# Antibody Fv variants against an HTH merR-type domain-containing protein

The target is an HTH merR-type domain-containing protein from Streptosporangiales.

Target sequence: MSSLPIDDSQAALYTVGQVAAMLSVQQAFLRRLDEHEVVSPRRSPGGQRRYSRHEITLVQYVVRLTDEGMTLAAIRRILELEGELRVAHRRIAELEAELGQASRRRSTR

Starting Fv, with each chain numbered sequentially: VH: QVQLVQSGAEVKKPGASVKVSCKASGYIGDLSSIHWVRQAPGQGLEWMGYIFPELGKIKYNEKFKGKATMTSDTSASTAYMELSSLRSDDTAVYYCARLNFDVESSRIYWGQGTTVTVSS VL: DIVMTQSPSTLSASVGDRVTITCKASQSNIDNLAWYQQKPGKAPKLLISDISSLESGVPSRFSGSGSGTEFTLTISSLQPDDFATYFCQQYSLFPWTFGQGTKLEIK

Here is the predicted structure of the unmutated complex.
């Protein structure tokens, strides 16, 4: 049985107006984050931005970084690097598991 | 739908502290923030801050930093606000308000208010 | 902080009158504006959210409008139950701020 959309942190549920109210930011700021590819929510069929719970927490993180004086370009790059790091760590874990399996197969005593 | 019930009236002496509770019943939803608002006698409404447990966020109006401390117990659906070092000008009705974010709309619910009286 | 200024401070009216209350924001780009009714000893009651969205259970004689820095609450035909104090509130930016209130009295 599939879960309800509200149960999926990746499901795009919330409008730009709702997110602005949650975080007390201007809607224009949220649109700028999309324009600079910092946080790029999906669009409804009518073209309206829809944010997931994950994206709301990401906007929170971005706000903290802007409060520290970072430019949106720098923040975008940080987010990209964090994503690349997660992919690399996942790949390292996969390879370590493969090496453990190969070592067990070679062990004959 | 959602009902907010606040703790009862308090009479305190200057220098004391008070902790006001705000318990929710009914459907709360996945995302909600709890806001505290005060109303001094004969005065308008003044936003004190909010706590957003699901996002791990707390924000105080600068005017009330150091005076108010907001916490929550999500398992009991209860939010708390503690006022420290009470003074006579802290005499007011303190309201909690819960803002629920649903897929298509947002709704705000208010508690009945808690009167805190600080006698000089 | 965004200052919300209401006018008039006090309004005297009779049952059946059409009344309008105005709320002016000190800054533009107010996307989230609410109107509340408050009676003595009671919590504020939400009437209108998002400038013009009527809350469930609120009579249709209440309406909200506005944009930019100027917003209005209109009661098309005043009823005895409508004598109360009315507040506007912006919730676009922290801190949330309220207008000082408009007391609607029986003429």
């Amino acid at each position: 049985m599939s879960s309800l959309p509200i149960d999926d942190s990746q499901a795009a549920l919330y409008t730009v107006g709702q997110v602005a109210a949650m975080l007390s930011v201007q809607q224009a700021f949220l649109r700028r984050l999309d324009e600079h590819e910092v946080v790029s929510p999906r669009r409804s069929p009518g073209g309206q931005r829809r944010y997931s719970r994950h994206e709301i927490t990401l906007v929170q993180y971005v706000v903290r970084l802007t409060d520290e004086g970072m430019t949106l370009a720098a923040i975008r790059r940080i987010l990209e690097l964090e994503g690349e790091l997660r992919v690399a760590h996942r790949r390292i874990a996969e390879l370590e598991a493969e090496l453990g399996q190969a070592s067990r197969r070679r062990s004959t005593r | 739908q959602v009902q907010l019930v606040q703790s009862g009236a308090e009479v305190k002496k200057p220098g004391a502290s008070v902790k006001v509770s705000c318990k929710a019943s009914g459907y709360i939803g996945d995302l909600s923030s709890i806001h505290w608002v005060r109303q001094a006698p004969g005065q308008g409404l003044e936003w004190m801050g909010y706590i957003f447990p699901e996002l791990g966020k707390i924000k105080y109006n600068e005017k009330f930093k150091g005076k108010a401390t907001m916490t929550s117990d999500t398992s009991a659906s209860t939010a708390y606000m503690e006022l420290s070092s009470l003074r006579s000008d802290d005499t007011a009705v303190y309201y909690c308000a819960r803002l629920n974010f649903d897929v298509e709309s947002s709704r705000i619910y208010w508690g009945q208010g808690t009167t805190v009286t600080v006698s000089s | 902080d965004i200052v919300m200024t209401q006018s008039p401070s006090t309004l005297s009216a009779s049952v059946g009158d059409r009344v309008t209350i105005t709320c002016k924001a000190s800054q533009s780009n107010i996307d989230n504006l609410a109107w509340y009714q408050q009676k003595p000893g009671k919590a504020p009651k939400l009437l209108i959210s998002d400038i013009s969205s009527l809350e469930s259970g609120v009579p249709s004689r209440f309406s909200g409008s506005g944009s930019g820095t100027e917003f209005t609450l209109t009661i098309s035909s005043l009823q005895p139950d409508d004598f109360a104090t009315y507040f506007c509130q912006q919730y676009s930016l922290f801190p949330w701020t309220f207008g000082q209130g408009t007391k609607l009295e029986i003429k």

Every structure and binding outcome here comes from prediction, not measurement.

## The heavy and light loops around target M22 to Q26

Round 1 makes heavy F101->V in CDR-H3, where the phenylalanine rests against target Q18, A21 and M22. The mutation is predicted to destabilize the complex, so the starting design remains the baseline. The variant cannot be placed reliably on the target. Valine is probably too short to cover the surface under the ring.

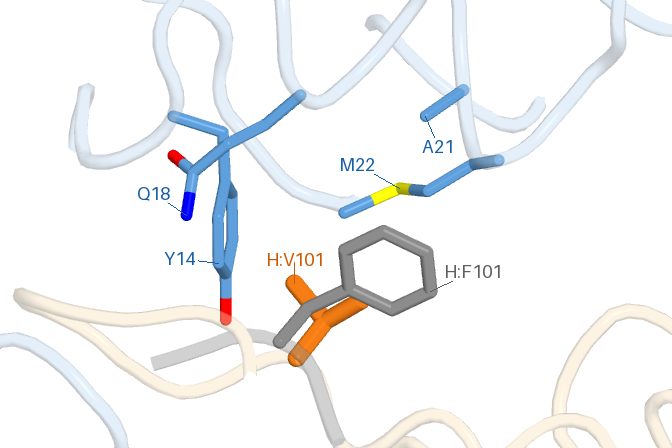
Heavy F101->V, with the variant laid onto the baseline pose, shows the old side chain in gray, the new one in orange and target Y14, Q18, A21 and M22 in blue. Each close-up shows one of several predicted models, with close polar atoms joined by dashes; only those that persist from model to model count as bonds in the text.

Round 2 makes light F94->A in CDR-L3, where the residue lies against target S24 and hydrogen-bonds to it through the backbone. The binder carrying it matches the baseline in predicted binding, and the mutation is not kept. The Fv adopts a different pose, with a backbone-to-backbone hydrogen bond between light A94 and target E68, so the tie says little about the ring's role in the original pose.

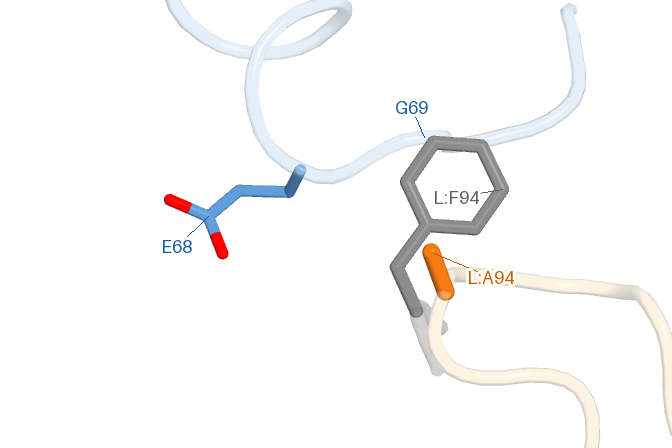
Light F94->A appears with target E68 and G69, with the old binder laid onto the new pose.

Round 3 makes heavy L31->Q in CDR-H1, where the leucine nestles among target Y14, M22 and R53. Judged against the baseline, computed binding is greatly diminished, and leucine stays. No dependable pose emerges. A polar amide likely suits the aromatic ring and methionine of this patch poorly.

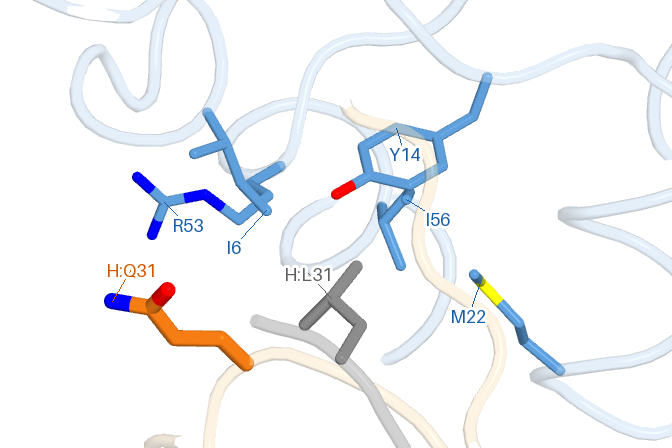
Heavy L31->Q is drawn with target I6, Y14, M22, R53 and I56.

Round 4 makes light N29->D in CDR-L1, where the asparagine only grazes target Q26. Predicted binding improves, and this variant becomes the baseline. The aspartate has no consistent partner on the target in this model, so contacts do not explain the gain. A longer-range attraction involving its negative charge is one possibility.

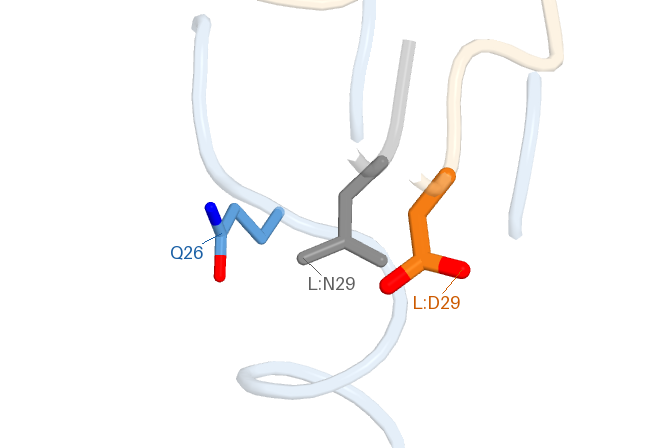
Light N29->D is drawn beside target Q26.

## The heavy loops from target I6 to Q60

Round 5 makes heavy K57->L in CDR-H2, where the lysine brushes target L23 and Q60. After the mutation, the binder is expected to gain affinity, and it becomes the baseline. The leucine makes only faint contact with target M22, L23 and Q60. An uncharged, nonpolar side chain plausibly sits more comfortably beside the target's methionine and leucine.

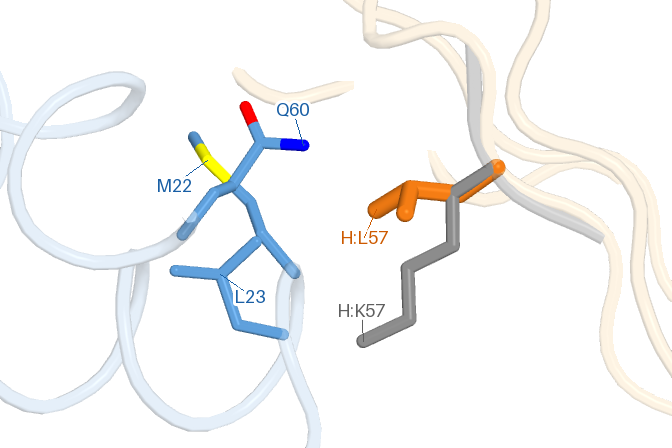
Heavy K57->L appears with target M22, L23 and Q60.

Round 6 makes heavy F101->I, again replacing the ring on target Q18, A21 and M22. The modelled binder is far less sticky toward the target, and phenylalanine stays. Isoleucine touches target Y14, Q18 and M22 but misses A21. Heavy D30 gains a hydrogen bond to target Y14, while light D31 loses its bond to target Q27 and light L93 comes away from target S24 and Q26. Together with the valine result, this suggests that a beta-branched side chain cannot seat the Fv as the flat ring does.

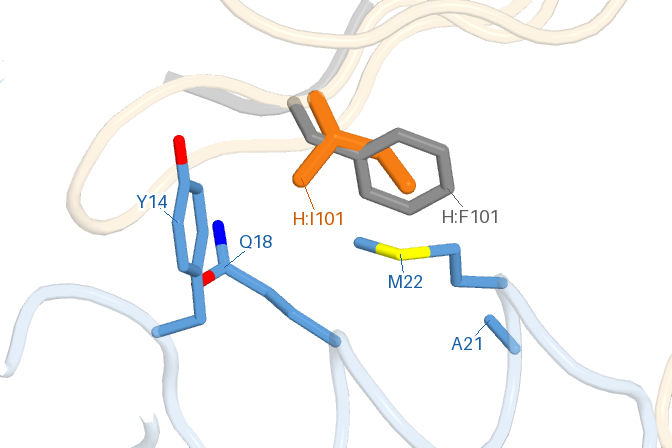
Heavy F101->I is drawn with target Y14, Q18, A21 and M22.

Round 7 makes heavy D30->E in CDR-H1, where the baseline aspartate touches target I6 and forms a salt bridge with target R53. The predicted stability of the complex is essentially unchanged, and the baseline stands. Glutamate keeps both contacts, so there seems to be room for its extra length.

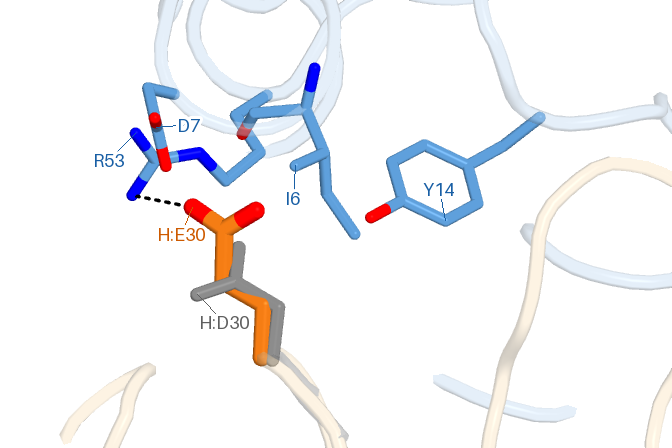
Heavy D30->E appears with target I6, D7, Y14 and R53.

Round 8 makes heavy L55->F in CDR-H2, where the leucine leans on target I56 and its backbone hydrogen-bonds to target Q60. This variant matches the baseline in computed binding and is set aside. The ring still meets target I56, but the backbone bond is gone, as is the bridge from heavy D30 to target R53. Added bulk apparently brings no net benefit.

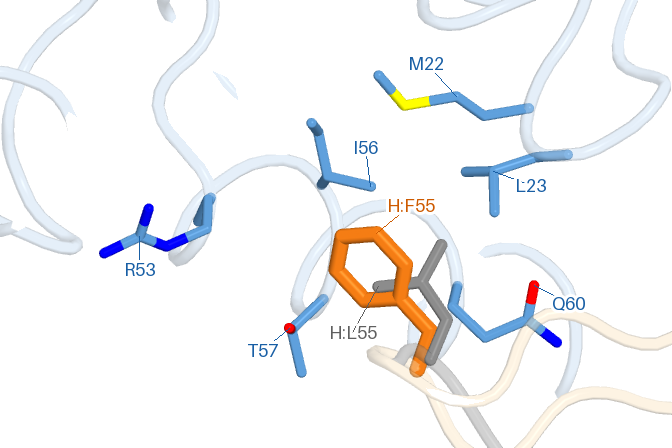
Heavy L55->F is drawn with target M22, L23, R53, I56, T57 and Q60.

Round 9 makes heavy L57->R, replacing the leucine that skims target M22, L23 and Q60. Against the baseline, the mutation confers much weaker predicted binding and is dropped. The model finds no trustworthy pose. Both lysine and arginine rank below leucine, which suggests that positive charge is unwelcome here, although such light contacts do not explain the size of the loss.

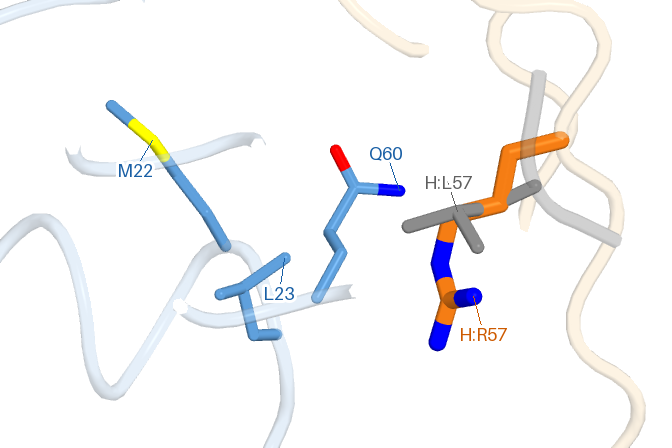
Heavy L57->R appears with target M22, L23 and Q60, with the variant laid onto the baseline pose.

Round 10 makes heavy D30->S, removing the acid that touches target I6 and pairs with target R53. Predicted binding holds, and the baseline is retained. Serine makes no lasting contact, so the salt bridge probably contributes little overall.

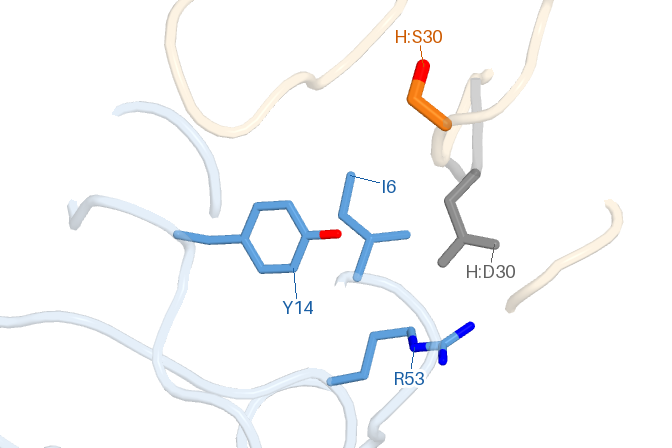
Heavy D30->S is drawn with target I6, Y14 and R53.

## CDR-L1 at target Q27

Round 11 makes light D31->E, where the aspartate lies against target Q27 and hydrogen-bonds to it. After the mutation, expected affinity is on a par with the baseline, which stays. Glutamate reproduces both interactions, a likely reason for the tie.

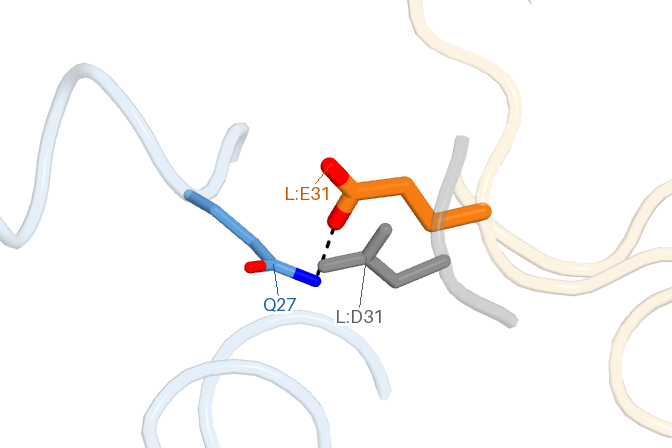
Light D31->E appears beside target Q27.

Round 12 makes light D31->I, replacing the same hydrogen-bond partner of target Q27. The modelled binder is about as sticky as before, and aspartate is retained. Isoleucine gives up the bond and rests on target G17 and Q27. Either the packing compensates or the bond is worth little.

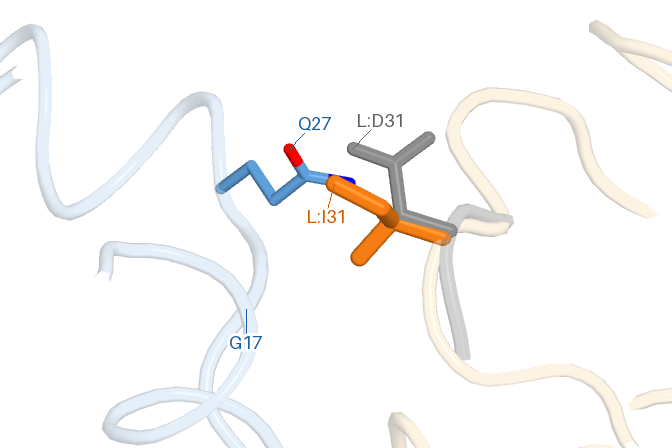
Light D31->I is drawn with target G17 and Q27.

## CDR-H3, CDR-L3 and neighboring CDR-H2

Round 13 makes heavy E104->Y in CDR-H3, where the glutamate has no regular contact with the target. The mutation leaves the predicted stability of the complex about the same and is not adopted. Tyrosine finds no steady partner either, suggesting that this position mostly faces solvent.

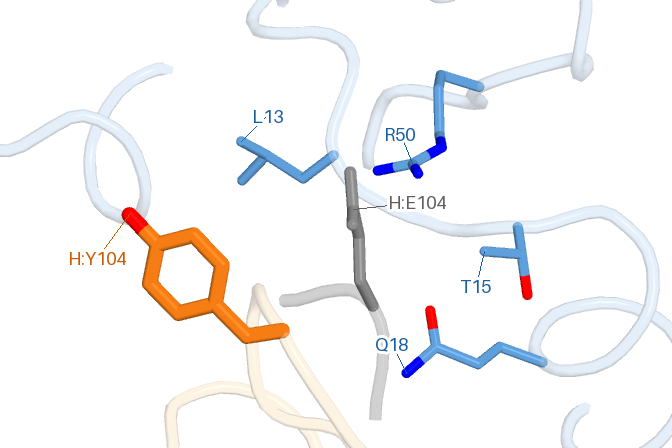
Heavy E104->Y appears with target L13, T15, Q18 and R50.

Round 14 makes light L93->V in CDR-L3, where the leucine lies along target S24, V25 and Q26. The variant equals the baseline in predicted binding and is not carried forward. Valine has no persistent contact, and light F94 loses its backbone bond to target S24. Meanwhile, heavy Y50 gains a hydrogen bond to target S24, the light D29 backbone gains one to target Q26, and light D31 shifts its bond to the backbone of target Q27. These adjustments may offset the lost packing.

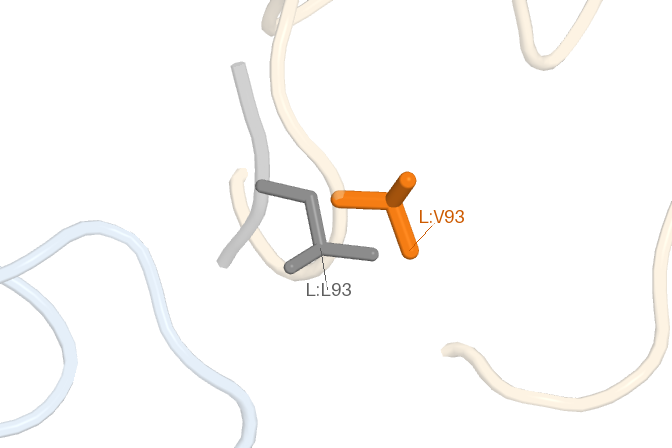
Light L93->V is shown with the old binder laid onto the new pose and no target residue near enough to draw.

Round 15 makes light F94->A on the current baseline, where the phenylalanine still touches target S24 and bonds to it through the backbone. Judged against that baseline, the mutation confers improved computed binding and is kept. Alanine preserves the backbone bond, while heavy L55 gains packing against target M22 and heavy L57 against target L23. Removing the ring may let CDR-H2 settle closer. The same mutation only ties in round 2, so its benefit appears to depend on light D29, heavy L57 or both.

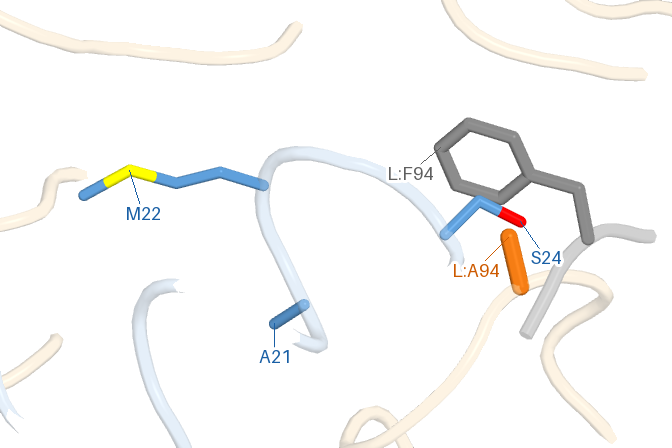
Light F94->A is drawn with target A21, M22 and S24.

Round 16 makes heavy L55->N, where the leucine now contacts target M22 and I56 and has a backbone bond to target Q60. Predicted binding holds, and leucine stays. Asparagine keeps the backbone bond, lies against target Q60 and adds hydrogen bonds to target T57 and Q60. Heavy Y50 also gains a bond to the backbone of target S24, and heavy F52 reaches target L23. These contacts seem to repay the loss of leucine's nonpolar packing.

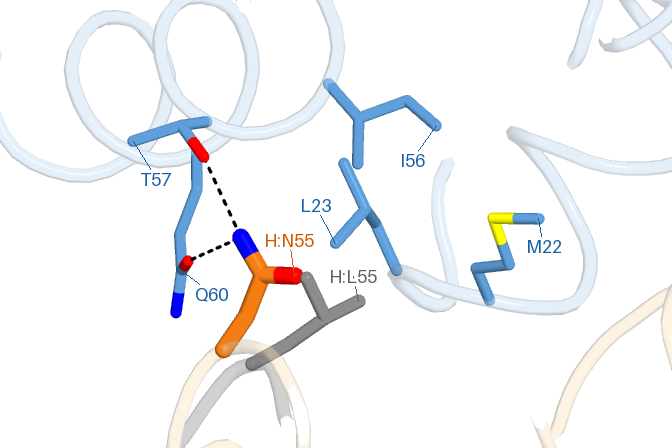
Heavy L55->N appears with target M22, L23, I56, T57 and Q60.

Round 17 makes heavy V103->P in CDR-H3, where the valine sits on target L13. After the mutation, expected affinity is level with the baseline, which is retained. Proline touches target I6 and Y14 as well as L13. The loop appears to tolerate its rigidity, but the wider contact brings no evident gain.

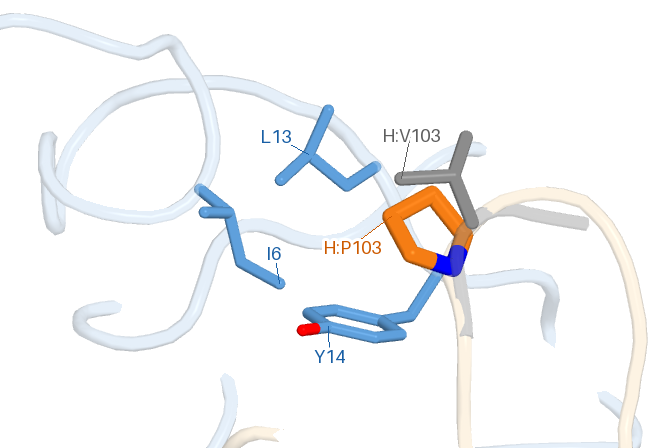
Heavy V103->P is drawn with target I6, L13 and Y14.

## The whole interface

The best-ranked design is the round 15 variant, which combines light N29->D, heavy K57->L and light F94->A.

Its sequence: VH: QVQLVQSGAEVKKPGASVKVSCKASGYIGDLSSIHWVRQAPGQGLEWMGYIFPELGLIKYNEKFKGKATMTSDTSASTAYMELSSLRSDDTAVYYCARLNFDVESSRIYWGQGTTVTVSS VL: DIVMTQSPSTLSASVGDRVTITCKASQSDIDNLAWYQQKPGKAPKLLISDISSLESGVPSRFSGSGSGTEFTLTISSLQPDDFATYFCQQYSLAPWTFGQGTKLEIK

It is predicted to bind far better than the start, and its interface is modelled with confidence. Here light D29 forms a salt bridge with target R31 and meets target Q27 through packing and a backbone hydrogen bond. The bridge offers a possible reason for the round 4 gain, although that round's model does not show it.

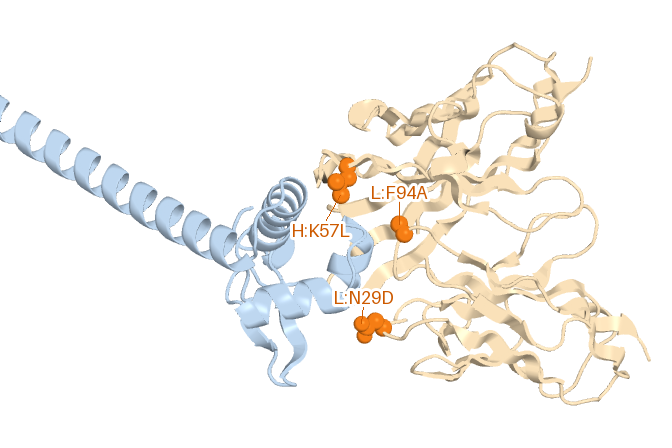
The whole final complex shows the target in pale blue, the binder in pale orange and the side chains that differ from the start as orange spheres.

The predictions favor a nonpolar core around target M22, with an aromatic ring at heavy 101 and leucines at heavy 31 and 57. Heavy Y50 and F52 also contact target M22, and heavy D102 and S106 hydrogen-bond to target Q18, but none of these is varied. On the light chain, the predictions favor aspartate at 29 and, with that and heavy L57 in place, a small side chain at 94, whose backbone supplies the bond to target S24.

Heavy 30, 55, 103 and 104 and light 31 and 93 accept the replacements tried with little change in predicted binding. The mutations to avoid are a beta-branched residue at heavy 101, a polar amide at heavy 31 and a positive charge at heavy 57.